# A nanobody against a Paenibacillus rhodanese-like protein

The starting design is a 126-residue nanobody modelled against a helix and neighbouring strands and loops of a rhodanese-like domain-containing protein from *Paenibacillus*. All structures and binding effects here are computed, not measured.

Target sequence: MFIWMIILAAIFLSQLRNQWPVKGLQYISAIELRKMKNSTTLKIIDVRDASDFYEDHCTDAINIYVGRLPFVWSNHIRDGDTIVLLGTDHRSINKSARILNKKAGIKSIYAAFYQNINDPKINKRIICS

Starting design: EVQLVESGGGLVQPGGSLRLSCAASGRTFSDYHMAWFRQAPGQEREFVAGIGWNGGRTLYADSVRGRFTNSRDNSKNTLYLQMNSLRAEDTAVYYCAALRSDGNLANLILGYADYWGQGTLVTVSS

Co-folded model of the target and the binder:
Amino acid sequence: MFIWMIILAAIFLSQLRNQWPVKGLQYISAIELRKMKNSTTLKIIDVRDASDFYEDHCTDAINIYVGRLPFVWSNHIRDGDTIVLLGTDHRSINKSARILNKKAGIKSIYAAFYQNINDPKINKRIICS
Amino acid sequence: EVQLVESGGGLVQPGGSLRLSCAASGRTFSDYHMAWFRQAPGQEREFVAGIGWNGGRTLYADSVRGRFTNSRDNSKNTLYLQMNSLRAEDTAVYYCAALRSDGNLANLILGYADYWGQGTLVTVSS
Repeated sequence: MFIWMIILAAIFLSQLRNQWPVKGLQYISAIELRKMKNSTTLKIIDVRDASDFYEDHCTDAINIYVGRLPFVWSNHIRDGDTIVLLGTDHRSINKSARILNKKAGIKSIYAAFYQNINDPKINKRIICS
Repeated sequence: EVQLVESGGGLVQPGGSLRLSCAASGRTFSDYHMAWFRQAPGQEREFVAGIGWNGGRTLYADSVRGRFTNSRDNSKNTLYLQMNSLRAEDTAVYYCAALRSDGNLANLILGYADYWGQGTLVTVSS
């Protein structure tokens, strides 16, 4: 039995799990996120790695890399917070939402894609100001 | 089924005040998050104010924060919107909306509601 085949299978199964829909996770557009920011206080959690966050981020967001989230979520999230996860892909966002659902018992979470400077139709001011 | 009926609209001068009411019937009022929306001619319907099923959390659009107060009286099955310092841009048809309390209150900001009223016209003009 090849140990590499076991490792590859574990990676593949983890990726399949991360693609599955997350109960209570609602993806919203950049315009919808802006509407919510204009009407309520949000707990905006950017789950990208620190280098991406350092390069460009929403002023009001806090950076919690998805790998750290299970260990530090309680320092940042309080009961009753309206939570928005920001990330660049479904995999990291869905994993972050599952962590918060399991560890914190949070039943409703919003998510949005953080668009960087490569999409001229997405203005950082729409998402982040 | 829930029925929502707005009242209290009318003509008012800039700087004036109005109080809107929304009477709910049909099901337990305290099972619903409630909101006010408005729609001016030629514009999209926009969120104005929201309030949680128990009255504990209130949400306001930036354009009305500090001028409008959303409140509810669960014993009378009634939602209120106190509108002060009215401006011409507040002219619109105002709608009451309800969302089941098992939904997220913030969904009201996005226009997701289970029930809607017929609207009451507010005109702000000198």

Numbering runs sequentially along each chain, with no antibody scheme. In the binder's CDR3 loop, I109, L110 and Y112 meet the target's helix, while N104, A106 and N107 gather around target Y110. R57 in CDR2 reaches target T40 and T82, and framework residues F47, D62 and R65 lie along target N38 and S39.

Each candidate mutates the template, meaning the best design so far, and is compared with it. Only a predicted improvement replaces the template.

## 1. N104Y

Binder N104 hydrogen-bonds to target S108 and rests against S108 and Y110. Tyrosine here is predicted to reduce affinity relative to the template. The candidate has no reliable modelled placement, so its contacts cannot explain the loss.

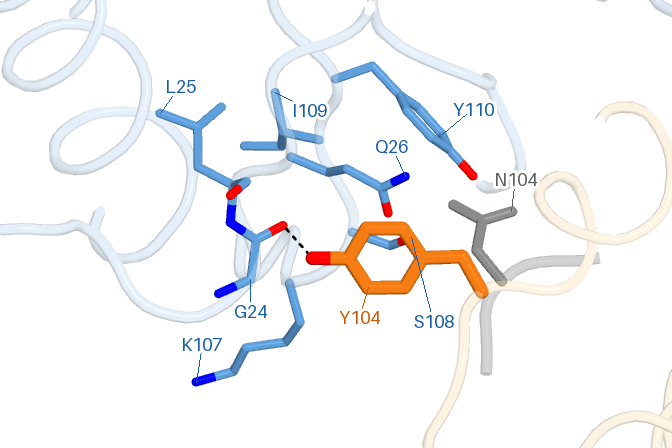
N104Y near target S108 and Y110, with the old side chain gray, the new one orange and target residues blue. Only one of the repeated predictions is pictured each time, with dashes for its possible hydrogen bonds; a bond that most other predictions lack is treated as absent in the text.

## 2. A106I, N107A and I109F

Binder A106 touches target Y110, N107 hydrogen-bonds to target Q26 and Y110, and I109 nestles against target K35, M36, S39 and T40. In the computational screen, these mutations weaken binding greatly. No dependable arrangement emerges. Lost hydrogen bonds or added bulk could be responsible.

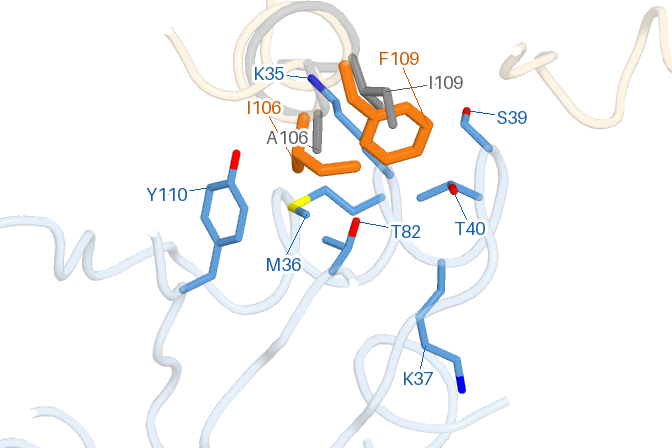
I109F and A106I overlaid on the template's pose, near target M36, T40 and Y110.

## 3. I109M

Binder I109, against target K35, M36, S39 and T40, now changes alone. With methionine, the binder is expected to show a large loss in affinity. Its placement becomes uncertain. Both side chains are hydrophobic, which suggests that isoleucine's branched shape matters.

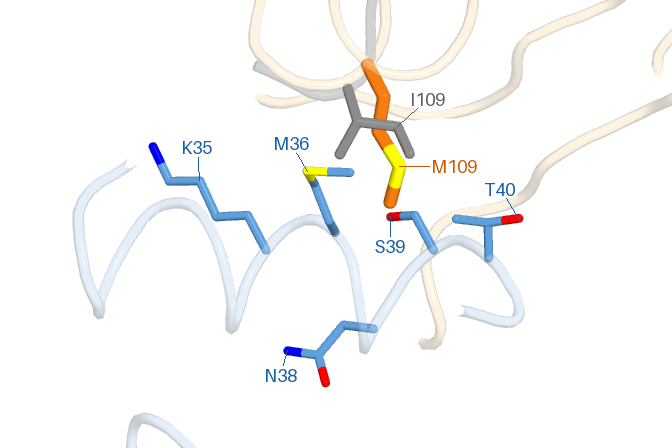
I109M overlaid on the template's pose, beside target K35, M36, S39 and T40.

## 4. R57L and I109W

Binder R57 hydrogen-bonds to target T40 and T82, while I109 sits at the end of the target's helix. If tested, this candidate is predicted to come out far behind the template. Its contacts are unresolved. Leucine cannot make arginine's side-chain hydrogen bonds, and tryptophan may crowd the helix.

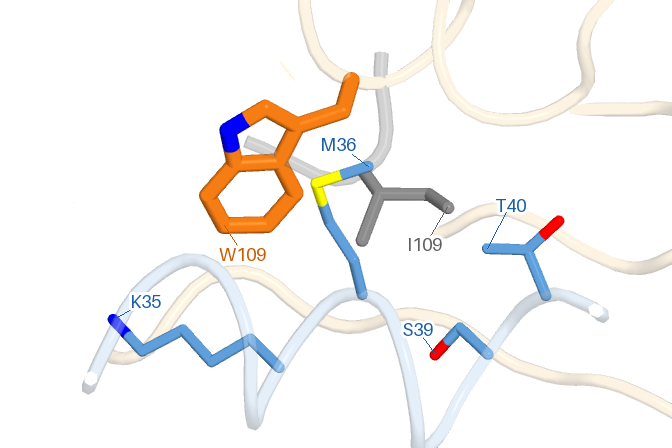
I109W beside target K35, M36, S39 and T40.

## 5. L110Y and Y112D

Binder L110 lies against target E32 and M36, and Y112 hydrogen-bonds to that same glutamate. With both altered, the binder's predicted grip loosens sharply. No convincing complex forms. Aspartate may repel target E32, and tyrosine may fit poorly in leucine's place, but neither effect is isolated.

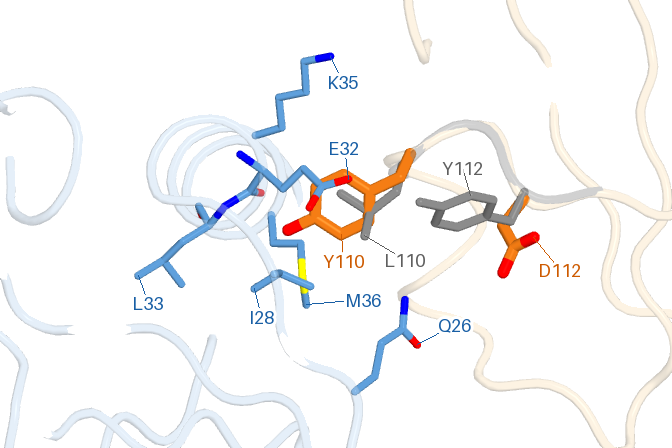
L110Y and Y112D overlaid on the template's pose, near target E32 and M36.

## 6. N107F

Binder N107 hydrogen-bonds to target Q26 and Y110, also holding the latter through a backbone hydrogen bond and close packing. Phenylalanine is predicted to reduce affinity greatly. The binding geometry is left undefined, plausibly because a bulky nonpolar ring cannot donate or accept hydrogen bonds as the amide does.

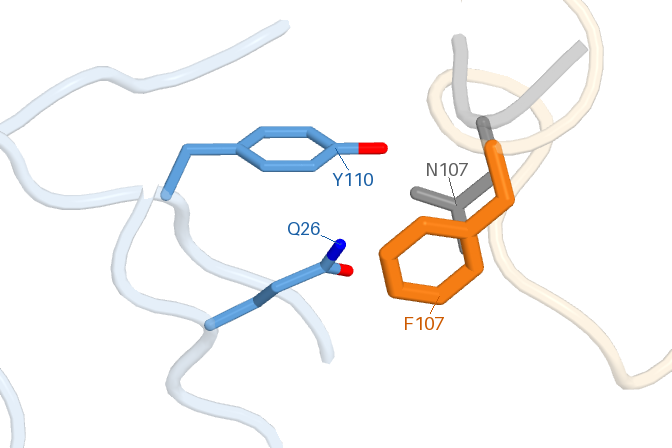
N107F overlaid on the template's pose, beside target Q26 and Y110.

## 7. R57P and N104Q

Binder R57 hydrogen-bonds to target T40 and T82, as N104 does to target S108. The screen predicts much weaker binding for this pair of mutations. No new contacts can be trusted. Proline removes arginine's polar reach and glutamine moves the amide outward, so either could contribute.

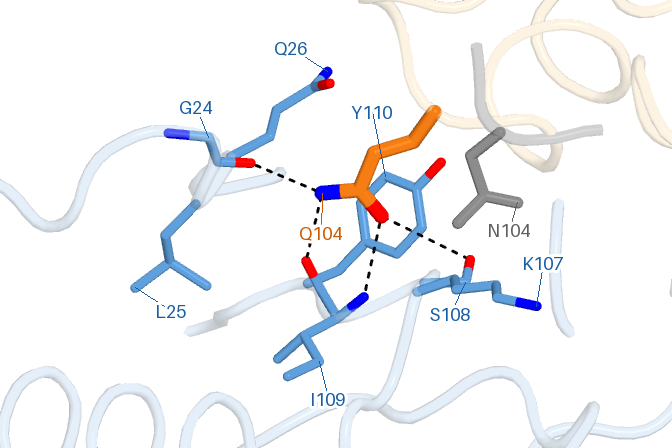
N104Q near target Q26, S108 and Y110.

## 8. A106P

Binder A106 rests its methyl group on target Y110. After mutation to proline, the binder is expected to show a gain in affinity, and A106P joins the template.

P106 still touches target Y110. Elsewhere, binder R65 loses its hydrogen bond to the backbone of target N38, and N104 loses its packing against target S108 and Y110. These contacts do not explain the gain, though proline's restricted backbone may steady CDR3 in a suitable shape.

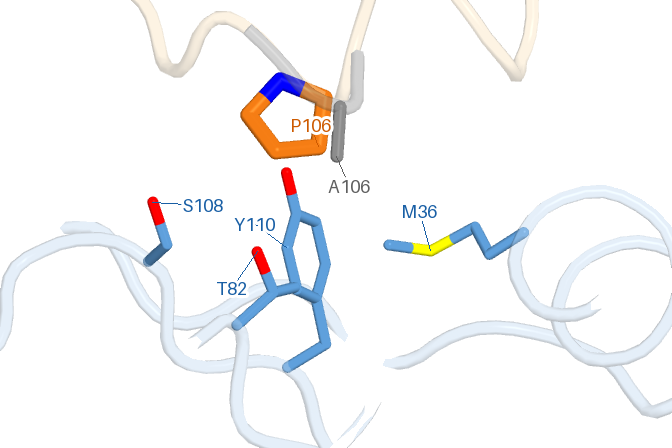
A106P near target M36, T82, S108 and Y110.

## 9. N104Y

With P106 in place, binder N104 only grazes target G24, Q26, K107, S108 and Y110. Tyrosine in this setting is predicted to come out far behind the template. The candidate lacks a credible placement, leaving the cause unclear. Light contact evidently does not make a position free to change.

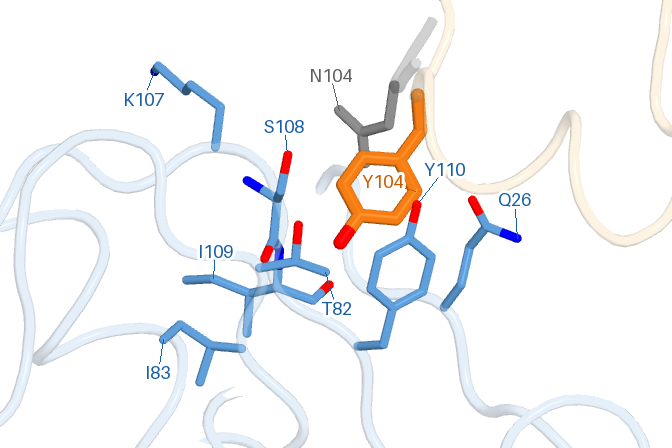
N104Y overlaid on the template's pose, near target T82, S108 and Y110.

## 10. I109V

Binder I109, still against target K35, M36, S39 and T40, is shortened by one carbon. The modelled grip loosens greatly, and the interface becomes uncertain. Valine keeps the branching, so the site probably needs isoleucine's length as well as its shape.

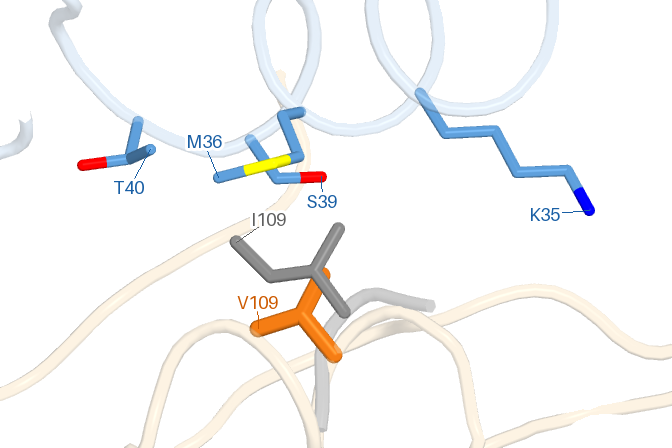
I109V overlaid on the template's pose, beside target K35, M36, S39 and T40.

## 11. N107L and I109H

Binder N107 hydrogen-bonds to target Q26 and Y110, while I109 leans on the target's helix. Replacing both is predicted to reduce affinity severely. No clear binding mode remains. Leucine removes a polar amide and histidine puts a polar ring in a hydrophobic residue's place, and either mismatch might suffice.

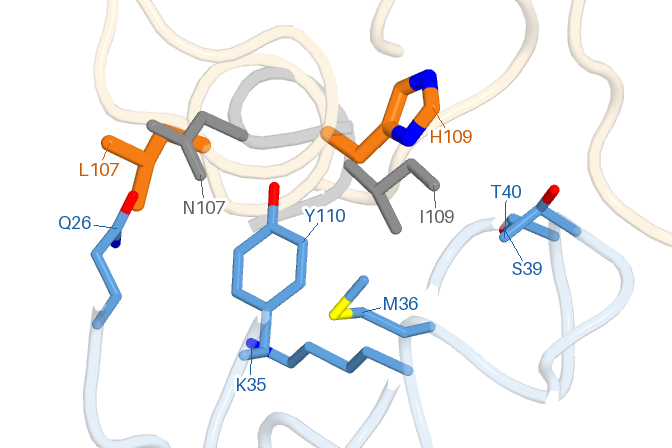
I109H and N107L overlaid on the template's pose, near target Q26, M36 and Y110.

## 12. G56D and Y112K

Binder G56 in CDR2 makes no lasting target contact, whereas Y112 hydrogen-bonds to target E32. The screen predicts stronger binding, and both mutations enter the template.

K112 forms a salt bridge with target E32, and binder N104 regains its hydrogen bond to target S108. Pairing opposite charges is a plausible benefit. D56 finds no consistent partner, but an indirect contribution cannot be excluded.

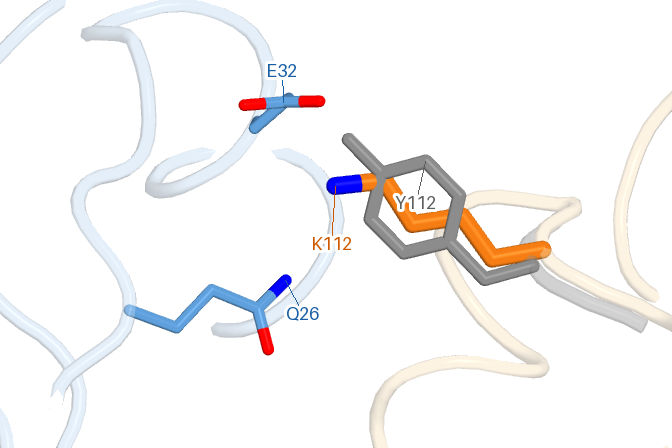
Y112K beside target Q26 and E32.

## 13. R100S, S101K and N104Y

Binder R100 and S101 in CDR3 have no persistent target contacts, while N104 hydrogen-bonds to target S108. After these mutations, the binder is expected to gain affinity over the template. All three are carried forward.

Y104 lies against target S108 and Y110, and P106 now also meets target T82. K112 trades its salt bridge for a hydrogen bond to target Q26, while S100 and K101 remain without regular partners. Since N104Y alone fares poorly on earlier templates, the neighbouring or inherited mutations may help the loop accommodate the ring.

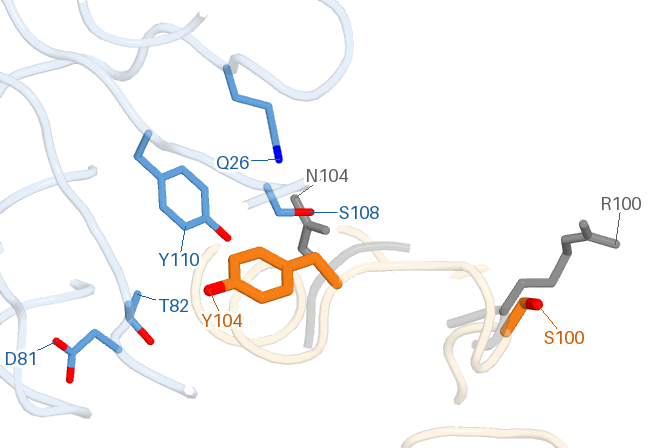
N104Y and R100S, shown with target T82, S108 and Y110.

## 14. N107F and L110N

Binder N107 hydrogen-bonds to target Q26 and Y110, and L110 covers target E32 and M36. If tested, this candidate is expected to fall far behind the template. It cannot be placed reliably. N107F is damaging alone in candidate 6, and losing leucine's nonpolar surface may add to the cost.

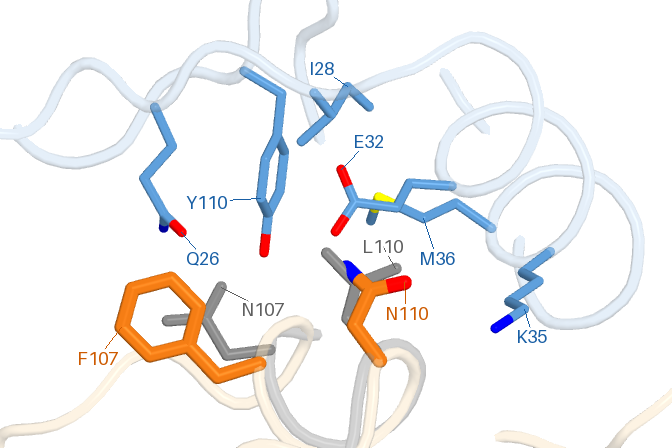
N107F and L110N overlaid on the template's pose, near target Q26, E32, M36 and Y110.

## 15. R57T and Y104I

Binder R57 hydrogen-bonds to target T40 and T82, and Y104 rests on target S108 and Y110. These mutations greatly loosen the predicted grip. The new contacts are uncertain, but threonine may be too short to reach arginine's partners, and isoleucine lacks tyrosine's flat face.

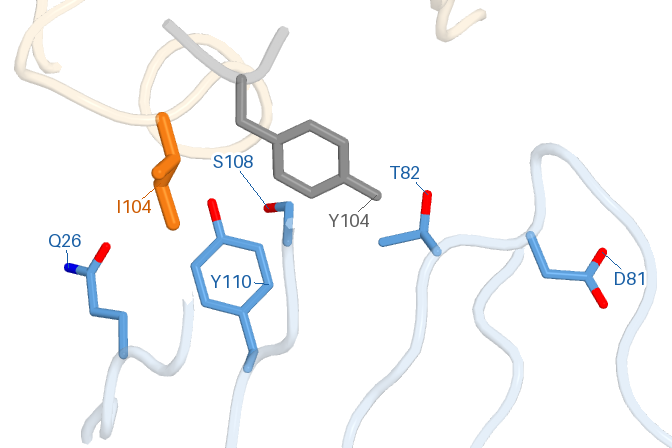
Y104I near target T82, S108 and Y110.

## The final design and what the target favors

Candidate 13 is the overall best, carrying G56D, R100S, S101K, N104Y, A106P and Y112K. It is predicted to bind far better than the starting design, with a confidently modelled interface.

Final design: EVQLVESGGGLVQPGGSLRLSCAASGRTFSDYHMAWFRQAPGQEREFVAGIGWNGDRTLYADSVRGRFTNSRDNSKNTLYLQMNSLRAEDTAVYYCAALSKDGYLPNLILGKADYWGQGTLVTVSS

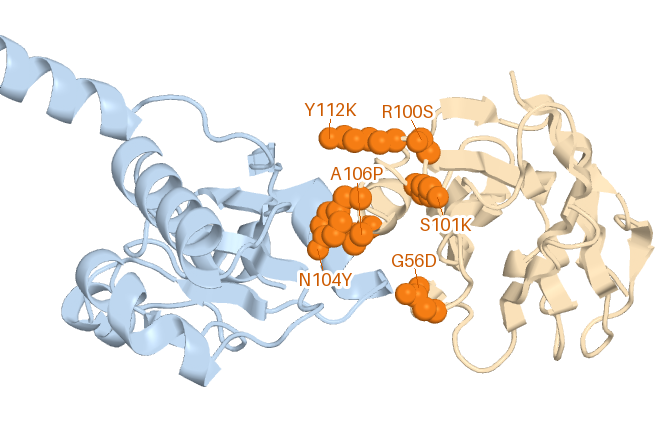
The final complex, with the target pale blue, the binder pale orange and side chains that differ from the start as orange spheres.

The predictions most clearly favor keeping binder I109 against the target's helix and the amide of N107 beside target Q26 and Y110. They also favor a long hydrogen-bond donor, R57, toward target T40 and T82, and hydrophobic L110 against target M36, although these two change only alongside other mutations.

Proline is favored at binder position 106, next to target Y110. K112, near target Q26 and E32, and aromatic Y104 are supported only together with their accompanying mutations.

The predictions argue against lengthening or shortening binder I109, putting a nonpolar ring at 107, or introducing Y104 alone. More tentatively, they discourage placing a negative charge opposite target E32.